# Antibody variants against ribosomal protein mL53

The target is large ribosomal subunit protein mL53 from Gastropoda.

Target sequence: MAFAIRKATTYLIKRMHLRPVRRVKFTFDPYMKNAVSIRDVASTLHMPDILETNQGTLLKFDIKSDRSEPQMDVEFNDGHKLIFKTGHLTQLEILDYLYELVDEKDPKKSEGPEIATKSSKIGKMKGKKK

Starting Fv, numbered sequentially along each chain: VH: EVQLVQSGAEVKKPGSSVKVSCKASGGSFSSSSFSWVRQAPGQGLEWMGAIMVRFNLVNYAQKFQGRVTITADESTSTAYMELSSLRSEDTAVYYCARRAEGGEALQYWGQGTLVTVSS VL: NFMLTQPHSVSESPGKTVTISCTRSSGGDDRLYVQWYQQRPGSAPTTVIYENNERPSGVPDRFSGSIDSSSNSASLTISGLKTEDEADYYCQSKGSGIYSDVFGGGTKLTVL

Predicted complex (target, then binder):
């Protein structure tokens, strides 16, 4: 179990990015035991490899001392807002759902792969932008 | 809309195994988590285990560890629960339920599968 | 690991208000987070409250939920009771580990 969880977590970390993300806010009391997972996710999203995927993303901490329940707020560039109430969620659970949305909303996916054919070599190079 | 359709009722002899299917439609199957929950006649809901489909990562309730196997087949969008070494006390309705994305609630429930274990 | 304890049964008259409790045993050191399910005879459970006090679309606003951190308990409150509210009600919290669940023992609500 522990090895499989670490392997899955590593898979998500290696593929995580912030390209569609406008801002993330981490709200927690660092003395609460149930804040471990949000702290682990915050550490993940601050990794240099992930930060460089979108230098415009605002990552903000709201540190409490009042036993506030941990919460991660994610706002995407398309206006979609996502709230994780992380006190009962593990790092893997949070990253898995976040990954689904960042993958779905990834602007590089909308550029599409260039399919090499005789006509695409003549007239069209790559992705689209409206 | 997410919909879960389970396989039909089964009658089994003690010592045999049963495999219940749960076909999901709607939503993304690979991003789904499914719990299996059973209910003996006149009794409450009992959690058996859950699967995180993307990684085929399964968490079993301690009571069922070693007797239950939970799997998923992405090509058919179907989750499975197999219970082995059946006893009369395993007579129950077996439910699959899909967890709300990013949450703790079991948002969608299958119709249930009655498994009767008798000689 | 923890347990969720519910009263075995409650009853009340149509039009009145009933409250069903859900108490977490010792062993939880985090905020209580509870879902509530309604199960009519012969049917699968359906969600009536999630995340302590949120209603899914289609659930009437006469269903409400709350928690009391001092007693480590949650409550489902049903006002304006109707005969169709007669059902079994279960509370549930996430247990330890990936996607684990803990259910209360269930409460039979009788509408007299």
């Amino acid at each position: 179990m522990a090895f499989a969880i670490r392997k899955a977590t590593t898979y998500l970390i290696k593929r995580m990015h912030l390209r569609p993300v406008r801002r993330v806010k981490f709200t927690f009391d660092p003395y609460m035991k149930n804040a471990v997972s949000i702290r682990d996710v915050a550490s993940t999203l601050h990794m240099p490899d992930i930060l460089e995927t979108n230098q415009g993303t605002l990552l903000k901490f709201d540190i409490k001392s009042d036993r506030s329940e941990p919460q991660m707020d994610v706002e995407f560039n398309d206006g979609h807002k996502l709230i994780f109430k992380t006190g009962h969620l593990t790092q893997l659970e949070i990253l898995d759902y976040l990954y689904e949305l960042v993958d779905e909303k990834d602007p590089k996916k909308s550029e599409g792969p260039e399919i090499a054919t005789k006509s695409s070599k003549i007239g069209k190079m790559k992705g689209k932008k409206k | 809309e997410v919909q879960l359709v389970q396989s039909g009722a089964e009658v089994k002899k003690p010592g045999s195994s049963v495999k219940v299917s749960c076909k999901a439609s709607g939503g993304s199957f690979s991003s789904s988590s499914f719990s299996w929950v059973r209910q003996a006649p006149g009794q409450g809901l009992e959690w058996m285990g859950a699967i995180m489909v993307r990684f085929n990562l399964v968490n079993y309730a301690q009571k069922f560890q070693g007797r239950v196997t939970i799997t998923a087949d992405e090509s058919t969008s179907t989750a499975y629960m197999e219970l082995s070494s059946l006893r009369s006390e395993d007579t129950a309705v077996y439910y699959c339920a899909r967890r709300a994305e990013g949450g703790e609630a079991l948002q969608y429930w299958g119709q249930g599968t009655l498994v009767t274990v008798s000689s | 690991n923890f347990m969720l304890t519910q009263p075995h049964s409650v009853s009340e008259s149509p039009g009145k208000t009933v409250t069903i409790s859900c108490t977490r045993s010792s062993g939880g050191d985090d905020r209580l987070y509870v879902q509530w399910y309604q199960q009519r005879p012969g049917s699968a459970p359906t969600t009536v409250i999630y995340e302590n006090n949120e209603r899914p679309s289609g659930v009437p606003d006469r269903f409400s939920g709350s928690i009391d951190s001092s007693s480590n308990s949650a409550s489902l409150t049903i006002s304006g009771l109707k005969t169709e509210d007669e059902a079994d009600y279960y509370c549930q919290s996430k247990g330890s580990g990936i996607y684990s669940d803990v259910f209360g023992g269930g409460t039979k609500l009788t509408v007299l």

Every structure and outcome here comes from a computational prediction, and none has been measured in the laboratory.

## The light-chain rim and CDR-H2

Round 1 makes the edit light D29E, and predicted binding is unchanged. Light Asp29, in CDR-L1, only grazes target Lys33, whereas the longer glutamate reaches it to form a salt bridge. Elsewhere, light Lys94 stops packing against target His88 and light Ile98 leaves target Thr90, so gains and losses may cancel. The starting design remains the parent, the design on which each new edit is made and judged.

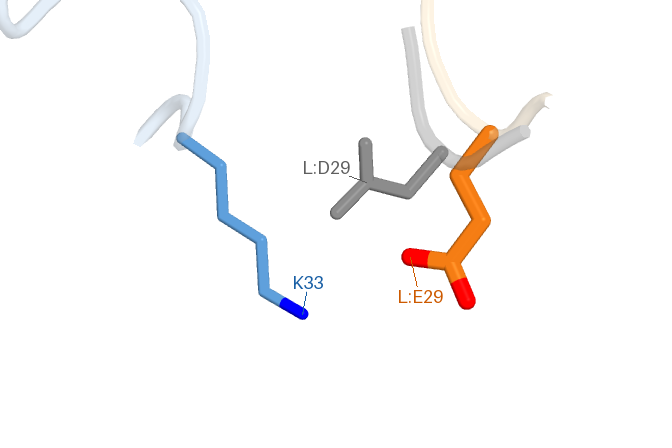
Light D29E beside target Lys33, with the old side chain in gray, the new one in orange and the target in blue. Here and below, any dashes link polar atoms that lie close in one sampled model; the description keeps to bonds found in a majority of the models.

In round 2, heavy R54F reduces predicted binding. Heavy Arg54, in CDR-H2, forms salt bridges with Asp96 and Glu100, which lie a turn apart on a target helix. Phenylalanine has no charge to offer this acidic pair, which is the likely cause, although the variant cannot be placed reliably enough to read its contacts. The arginine stays.

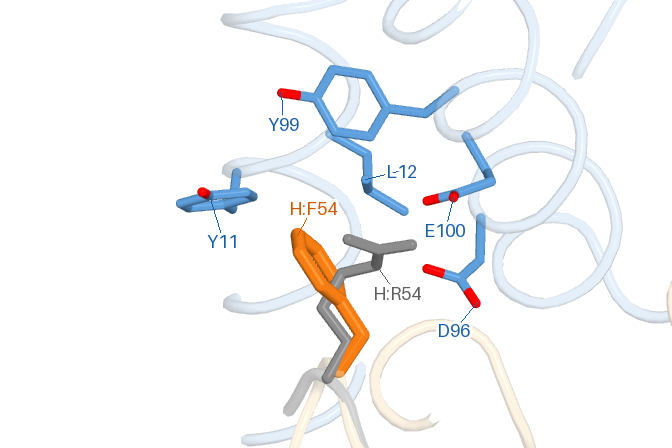
Heavy R54F laid onto the parent's pose, with target Tyr11, Leu12, Asp96, Tyr99 and Glu100.

Heavy N59T, in round 3, leaves predicted binding about where it was. Heavy Asn59 brushes target Met1, and the threonine makes no lasting contact as the Fv shifts on the target. So marginal a contact probably contributes little, and the edit is not kept.

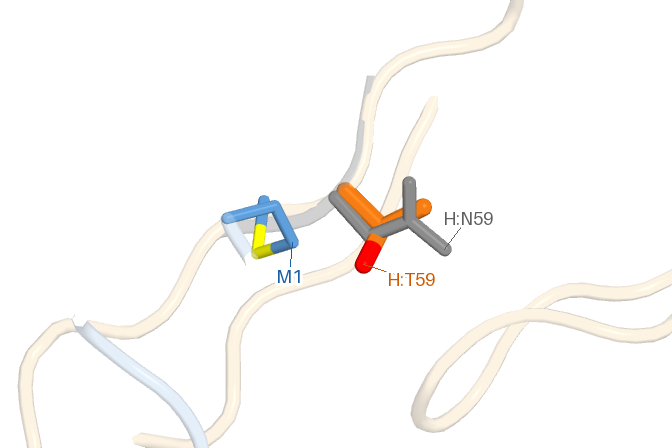
Heavy N59T near target Met1, with the parent laid onto the new pose.

Round 4 introduces light G97K, with no appreciable change in predicted binding. Neither residue at this CDR-L3 position engages the target steadily, but the pose moves. Heavy Ser28, heavy Leu57 and light Asp29 gain contacts with target Glu100, Ala4 and Lys33, respectively. Meanwhile target His88 loses hydrogen bonds from light Asp30 and Arg31 and packing from light Lys94. The exchange appears to be even, and the parent stands.

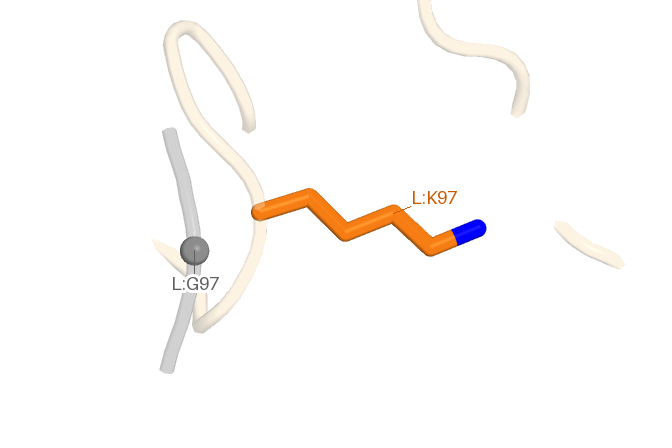
Light G97K, with no target residue close enough to be drawn.

With heavy L57M in round 5, predicted binding is again unchanged. Heavy Leu57 rests against target Met1, and the longer, more flexible methionine also reaches target Ala4, Ile5 and Leu92. These nonpolar neighbors suit it, and the contacts do not explain why the wider packing brings no benefit. Leucine is retained.

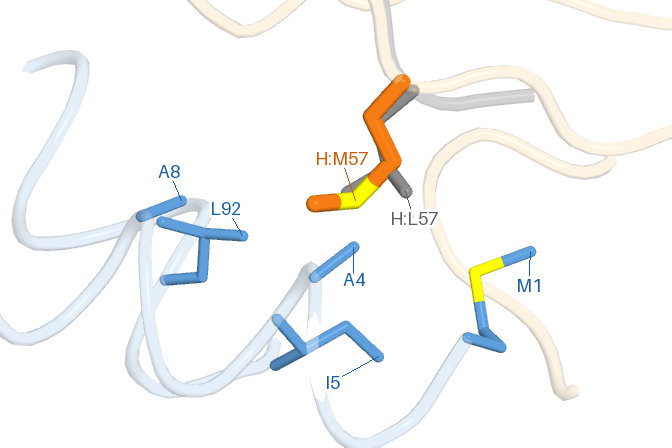
Heavy L57M among target Met1, Ala4, Ile5, Ala8 and Leu92.

## Around target Tyr97, Glu100 and His88

Round 6 combines heavy E101I + light R31K, and predicted binding improves. In CDR-H3, heavy Glu101 lies against target Tyr97, which the isoleucine only skims. Light Lys31 does what the arginine did, packing against target Glu69 and making a backbone hydrogen bond with target His88.

As the pose shifts, light Tyr99 gains a hydrogen bond to target Asp96 and packing against target Tyr97, while light Glu51 loses its salt bridge to target Lys85. The benefit may come from this repositioning, but this round alone cannot assign it to either edit. Both pass into the new parent.

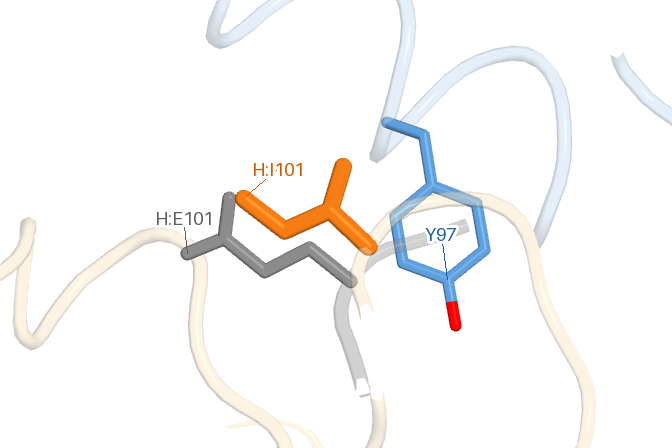
Heavy E101I beside target Tyr97.

Round 7 applies the reversal heavy I101E, and predicted binding is reduced. The pose moves again, and the glutamate resumes its packing against target Tyr97. Because light Lys31 is still present, the comparison isolates heavy position 101: in this background isoleucine is preferred, despite touching the target less. One possible reason is that the carboxylate sheds water here without gaining a polar partner. The parent keeps heavy Ile101.

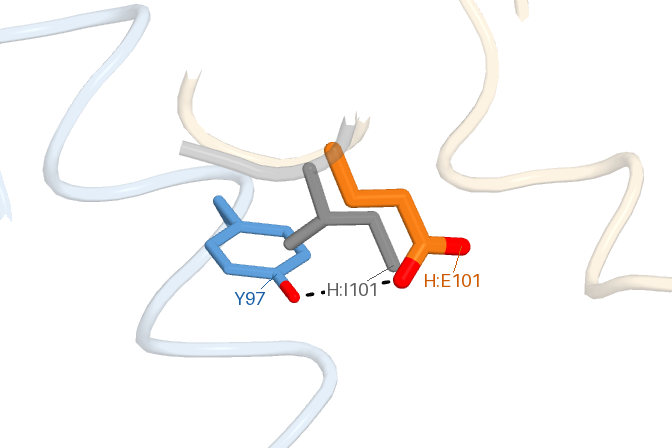
Heavy I101E beside target Tyr97.

Predicted binding holds steady in round 8, with heavy S28T. Heavy Ser28, in CDR-H1, has no consistent contact, whereas the threonine, in a shifted pose, leans on target Glu100 and hydrogen-bonds to it. Such a bond may do little more than replace one made with water. The edit is set aside.

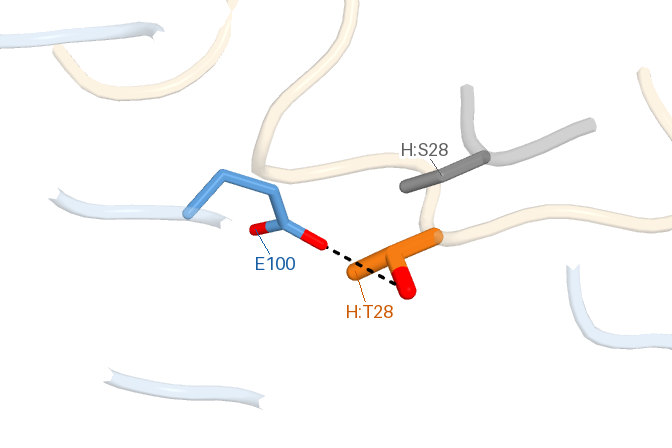
Heavy S28T next to target Glu100.

Heavy E104I, in round 9, lowers predicted binding. Heavy Glu104 both packs against target His88 and hydrogen-bonds to it. The isoleucine side chain cannot make that bond and has only glancing contact with target His88 and Leu89. The Fv also moves, and light Tyr99 loses its contacts with target Asp96 and Tyr97. Useful interactions seem to be given up without firm packing in return, and the parent is retained.

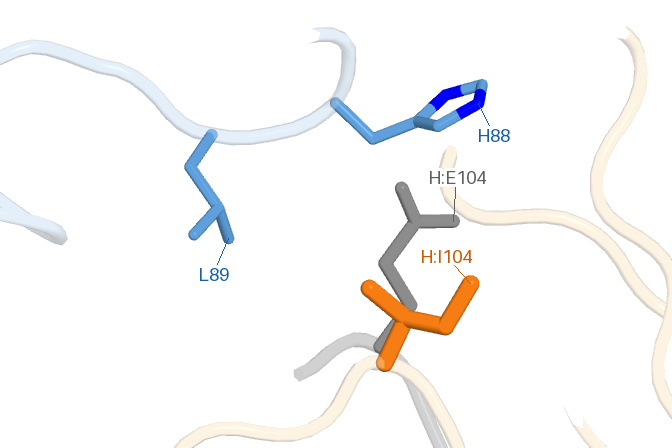
Heavy E104I with target His88 and Leu89.

Round 10 pairs heavy I101E + light S96D, and predicted binding falls. Heavy Glu101 again settles against target Tyr97, the pose shifts, and light Tyr99 loses its hydrogen bond to target Asp96. Light position 96 makes no stable contact as serine or aspartate. The result agrees with round 7, so the glutamate may suffice to explain it, though an effect of the aspartate is not excluded. Neither edit is kept.

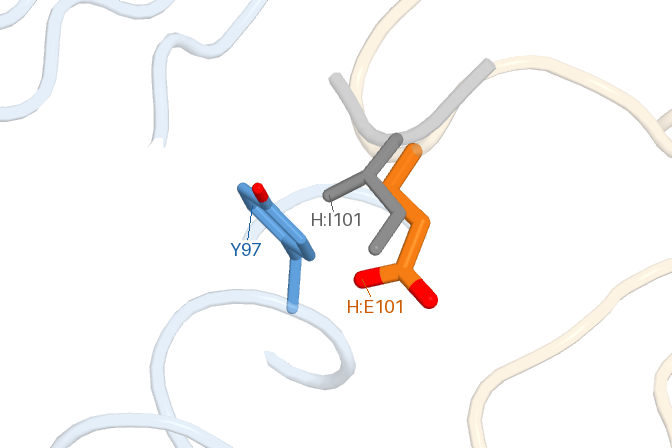
Heavy I101E near target Tyr97, with the parent laid onto the new pose.

## CDR-L3 and the heavy-chain loops

In round 11, light I98F makes no clear difference to predicted binding. Light Ile98 sits against target Thr90, Leu92 and Glu93, but the phenylalanine lies farther along the target helix, on Tyr97, Glu100, Leu101 and Glu104. In this altered pose, heavy Ile101 meets target Leu92, heavy Glu104 hydrogen-bonds to target Tyr11, and light Tyr50 meets target Phe3. Quite different modelled arrangements can thus fare alike. Light Ile98 stays.

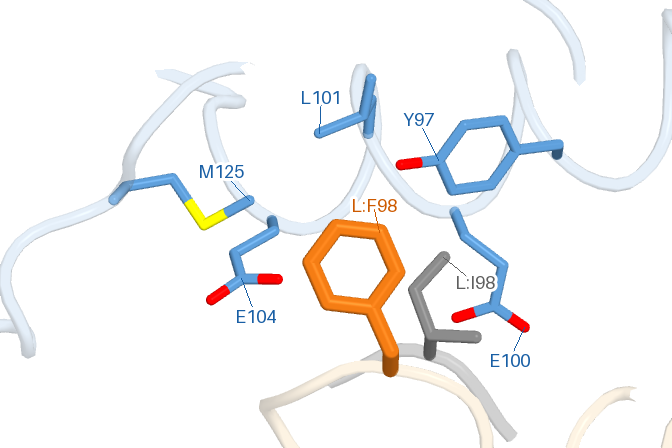
Light I98F with target Tyr97, Glu100, Leu101 and Glu104, the parent being laid onto the new pose.

Round 12 makes heavy V58A + I101E + E104I, and predicted binding is improved. Heavy position 58 only brushes target Met1, before and after. The pose shifts, and heavy Glu101 now reaches a target strand, hydrogen-bonding to His80 and packing against Leu82. Heavy Ile104 gives up the glutamate's contacts with target His88 but makes a nonpolar contact with target Leu89.

The edits I101E and E104I each reduce predicted binding when made alone, so their effects depend on context. Plausibly, the new pose gives the carboxylate a polar partner and the isoleucine a hydrophobic one. No variant separates out the part played by V58A. All three edits are carried forward.

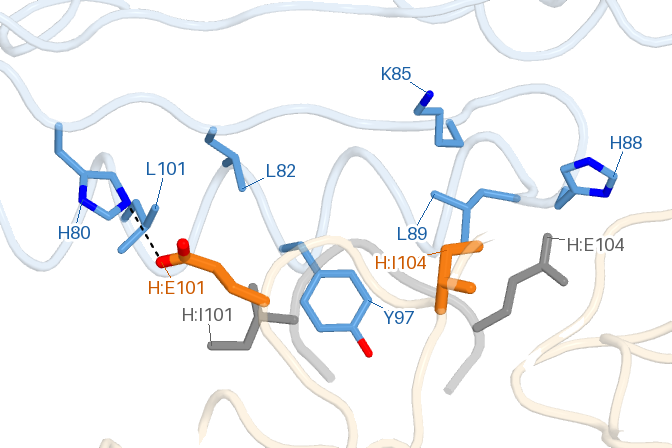
Heavy I101E + E104I with target residues including His80, Leu82, His88, Leu89 and Tyr97.

## CDR-L1 at target Lys85 and His88

Light Y33R, in round 13, reduces predicted binding. Light Tyr33 lies against target Lys85 and His88. Arginine keeps the packing with His88 and adds a hydrogen bond to it, but no longer packs against Lys85, whose like charge may repel it. Light Lys94 gains contacts with target Leu89 and the backbone of target His88, yet heavy Glu101 and Ile104 lose those acquired in round 12. The light chain's gains appear to come at the expense of CDR-H3, and the edit is dropped.

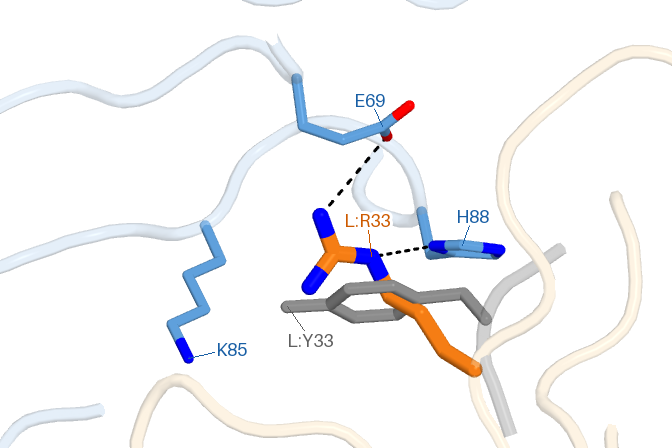
Light Y33R with target Glu69, Lys85 and His88.

Round 14 tries light Y33L, which improves predicted binding. Leucine packs against the same target residues as tyrosine, Lys85 and His88, so the contacts alone do not explain the difference. A smaller, wholly nonpolar side chain may fit more easily against the lysine's hydrocarbon stem and the histidine ring. This variant becomes the parent.

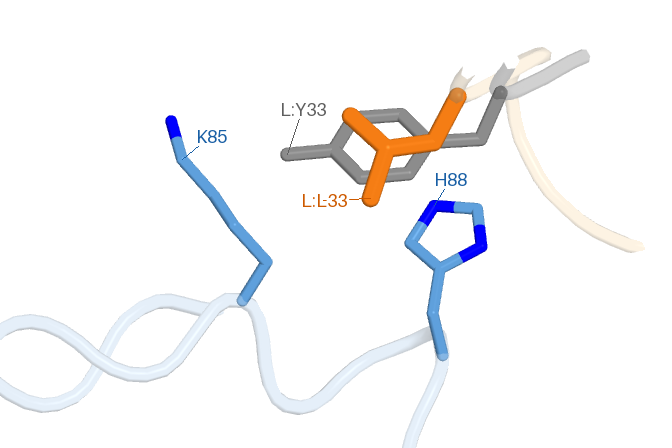
Light Y33L with target Lys85 and His88.

## The middle of CDR-H3

With heavy G102Y + light D30Y in round 15, predicted binding declines. Heavy Gly102 lies in light contact with target Leu82, Ile83, Phe84 and Leu89. Its replacement packs against Leu82 alone, and neighboring heavy Glu101 loses its hydrogen bond to target His80. At light position 30, packing moves from target His88 to target Asn34. A bulky ring may crowd CDR-H3 away from the strand, but either edit could be responsible, and both are discarded.

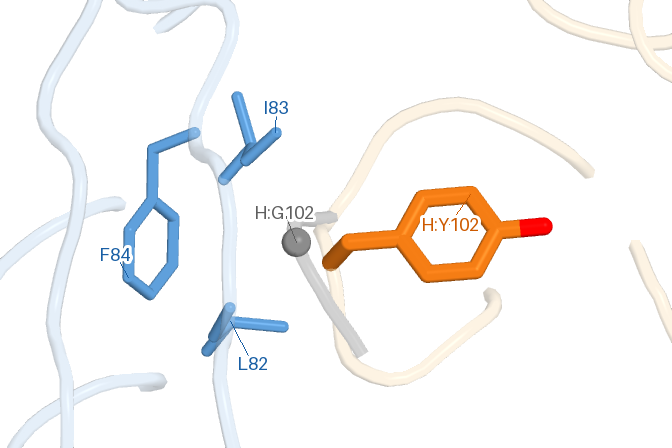
Heavy G102Y beside target Leu82, Ile83 and Phe84.

Round 16 brings together heavy G103I + light L33T + light G97D, and predicted binding is greatly reduced. Heavy Gly103 grazes target Leu89 and Tyr97, and light Gly97 grazes target Glu93, but neither replacement holds a contact. Light Thr33 packs against target His88 and hydrogen-bonds to it, while losing the leucine's packing with target Lys85.

Light Glu51 gains a salt bridge to target Lys85, and light Lys94 engages target His88. Against this, heavy Glu101 loses its bond to target His80, and light Tyr99 parts from target Asp96 and Tyr97. As in round 13, a polar residue at light position 33 accompanies a loss of CDR-H3 contact, although no single edit can be blamed here. The parent stands.

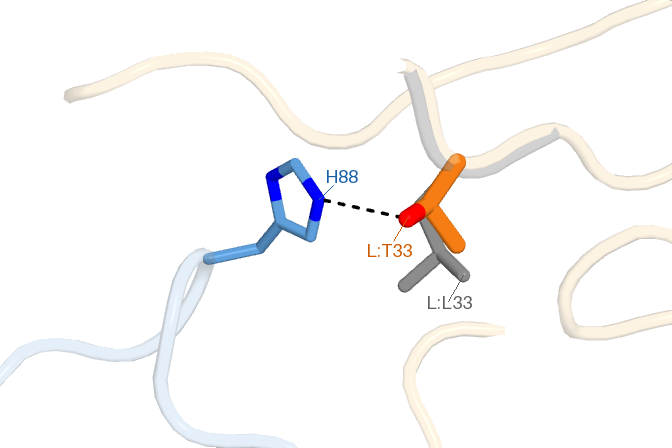
Light L33T near target His88, with the parent laid onto the new pose.

In round 17, heavy G103L improves predicted binding. Where glycine only skims the surface, leucine packs against target Leu89, Glu93 and Tyr97. Heavy Glu101 adds packing with target His80 and a hydrogen bond to target Tyr97, and heavy Met52 reaches target Glu93. Light Tyr99 loses its contacts with target Asp96 and Tyr97, but filling the space beside the helix apparently outweighs this. Isoleucine, which branches closer to the backbone, may fit here less well, though the other edits in round 16 cloud that comparison. The leucine is kept.

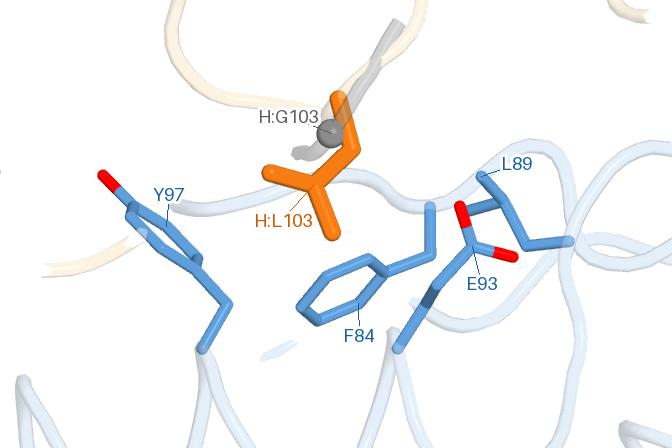
Heavy G103L among target Phe84, Leu89, Glu93 and Tyr97.

## The whole interface

The round 17 variant is the best of the series, with a confidently modelled interface and predicted binding greatly improved over the start. Its net edits are heavy V58A + G103L + E104I and light R31K + Y33L, since heavy position 101 has returned to glutamate.

Final design: VH: EVQLVQSGAEVKKPGSSVKVSCKASGGSFSSSSFSWVRQAPGQGLEWMGAIMVRFNLANYAQKFQGRVTITADESTSTAYMELSSLRSEDTAVYYCARRAEGLIALQYWGQGTLVTVSS VL: NFMLTQPHSVSESPGKTVTISCTRSSGGDDKLLVQWYQQRPGSAPTTVIYENNERPSGVPDRFSGSIDSSSNSASLTISGLKTEDEADYYCQSKGSGIYSDVFGGGTKLTVL

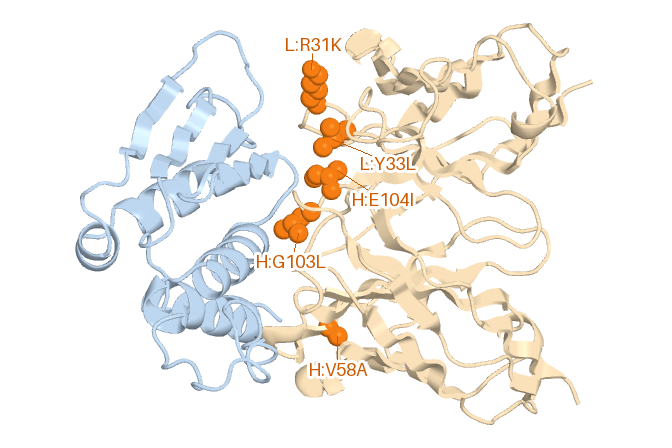
The final complex, with the target in pale blue, the binder in pale orange and the side chains that differ from the start as orange spheres.

Along the target's acidic helix, the predictions favor positive charge. Heavy Arg54 pairs with target Asp96 and Glu100, and light Lys94 with target Glu93. Heavy Met52, light Ile98 and light Tyr99 supply packing around target Leu92 and Glu93, while heavy Phe55 covers target Ala8, Tyr11 and Leu12. Of these binder positions, only heavy 54 and light 98 are varied, so the other roles rest on the modelled structure.

In CDR-H3, the predictions favor aliphatic side chains against target Leu89: leucine at heavy 103 and, in combination with the other round 12 edits, isoleucine at heavy 104. Glutamate suits heavy 101 when it can reach target His80. On the light chain, a compact nonpolar leucine is preferred at position 33, joining Asp30 and Lys31 around target His88, while light Glu51 pairs with target Lys85.

The predictions argue against replacing heavy Arg54 with an uncharged ring and against arginine at light 33. Less certainly, they disfavor tyrosines at heavy 102 and light 30, which are tested only together. Extra contacts at the rim bring little, and new bonds to target His88 appear to be a poor trade when CDR-H3 loses its hold on target His80.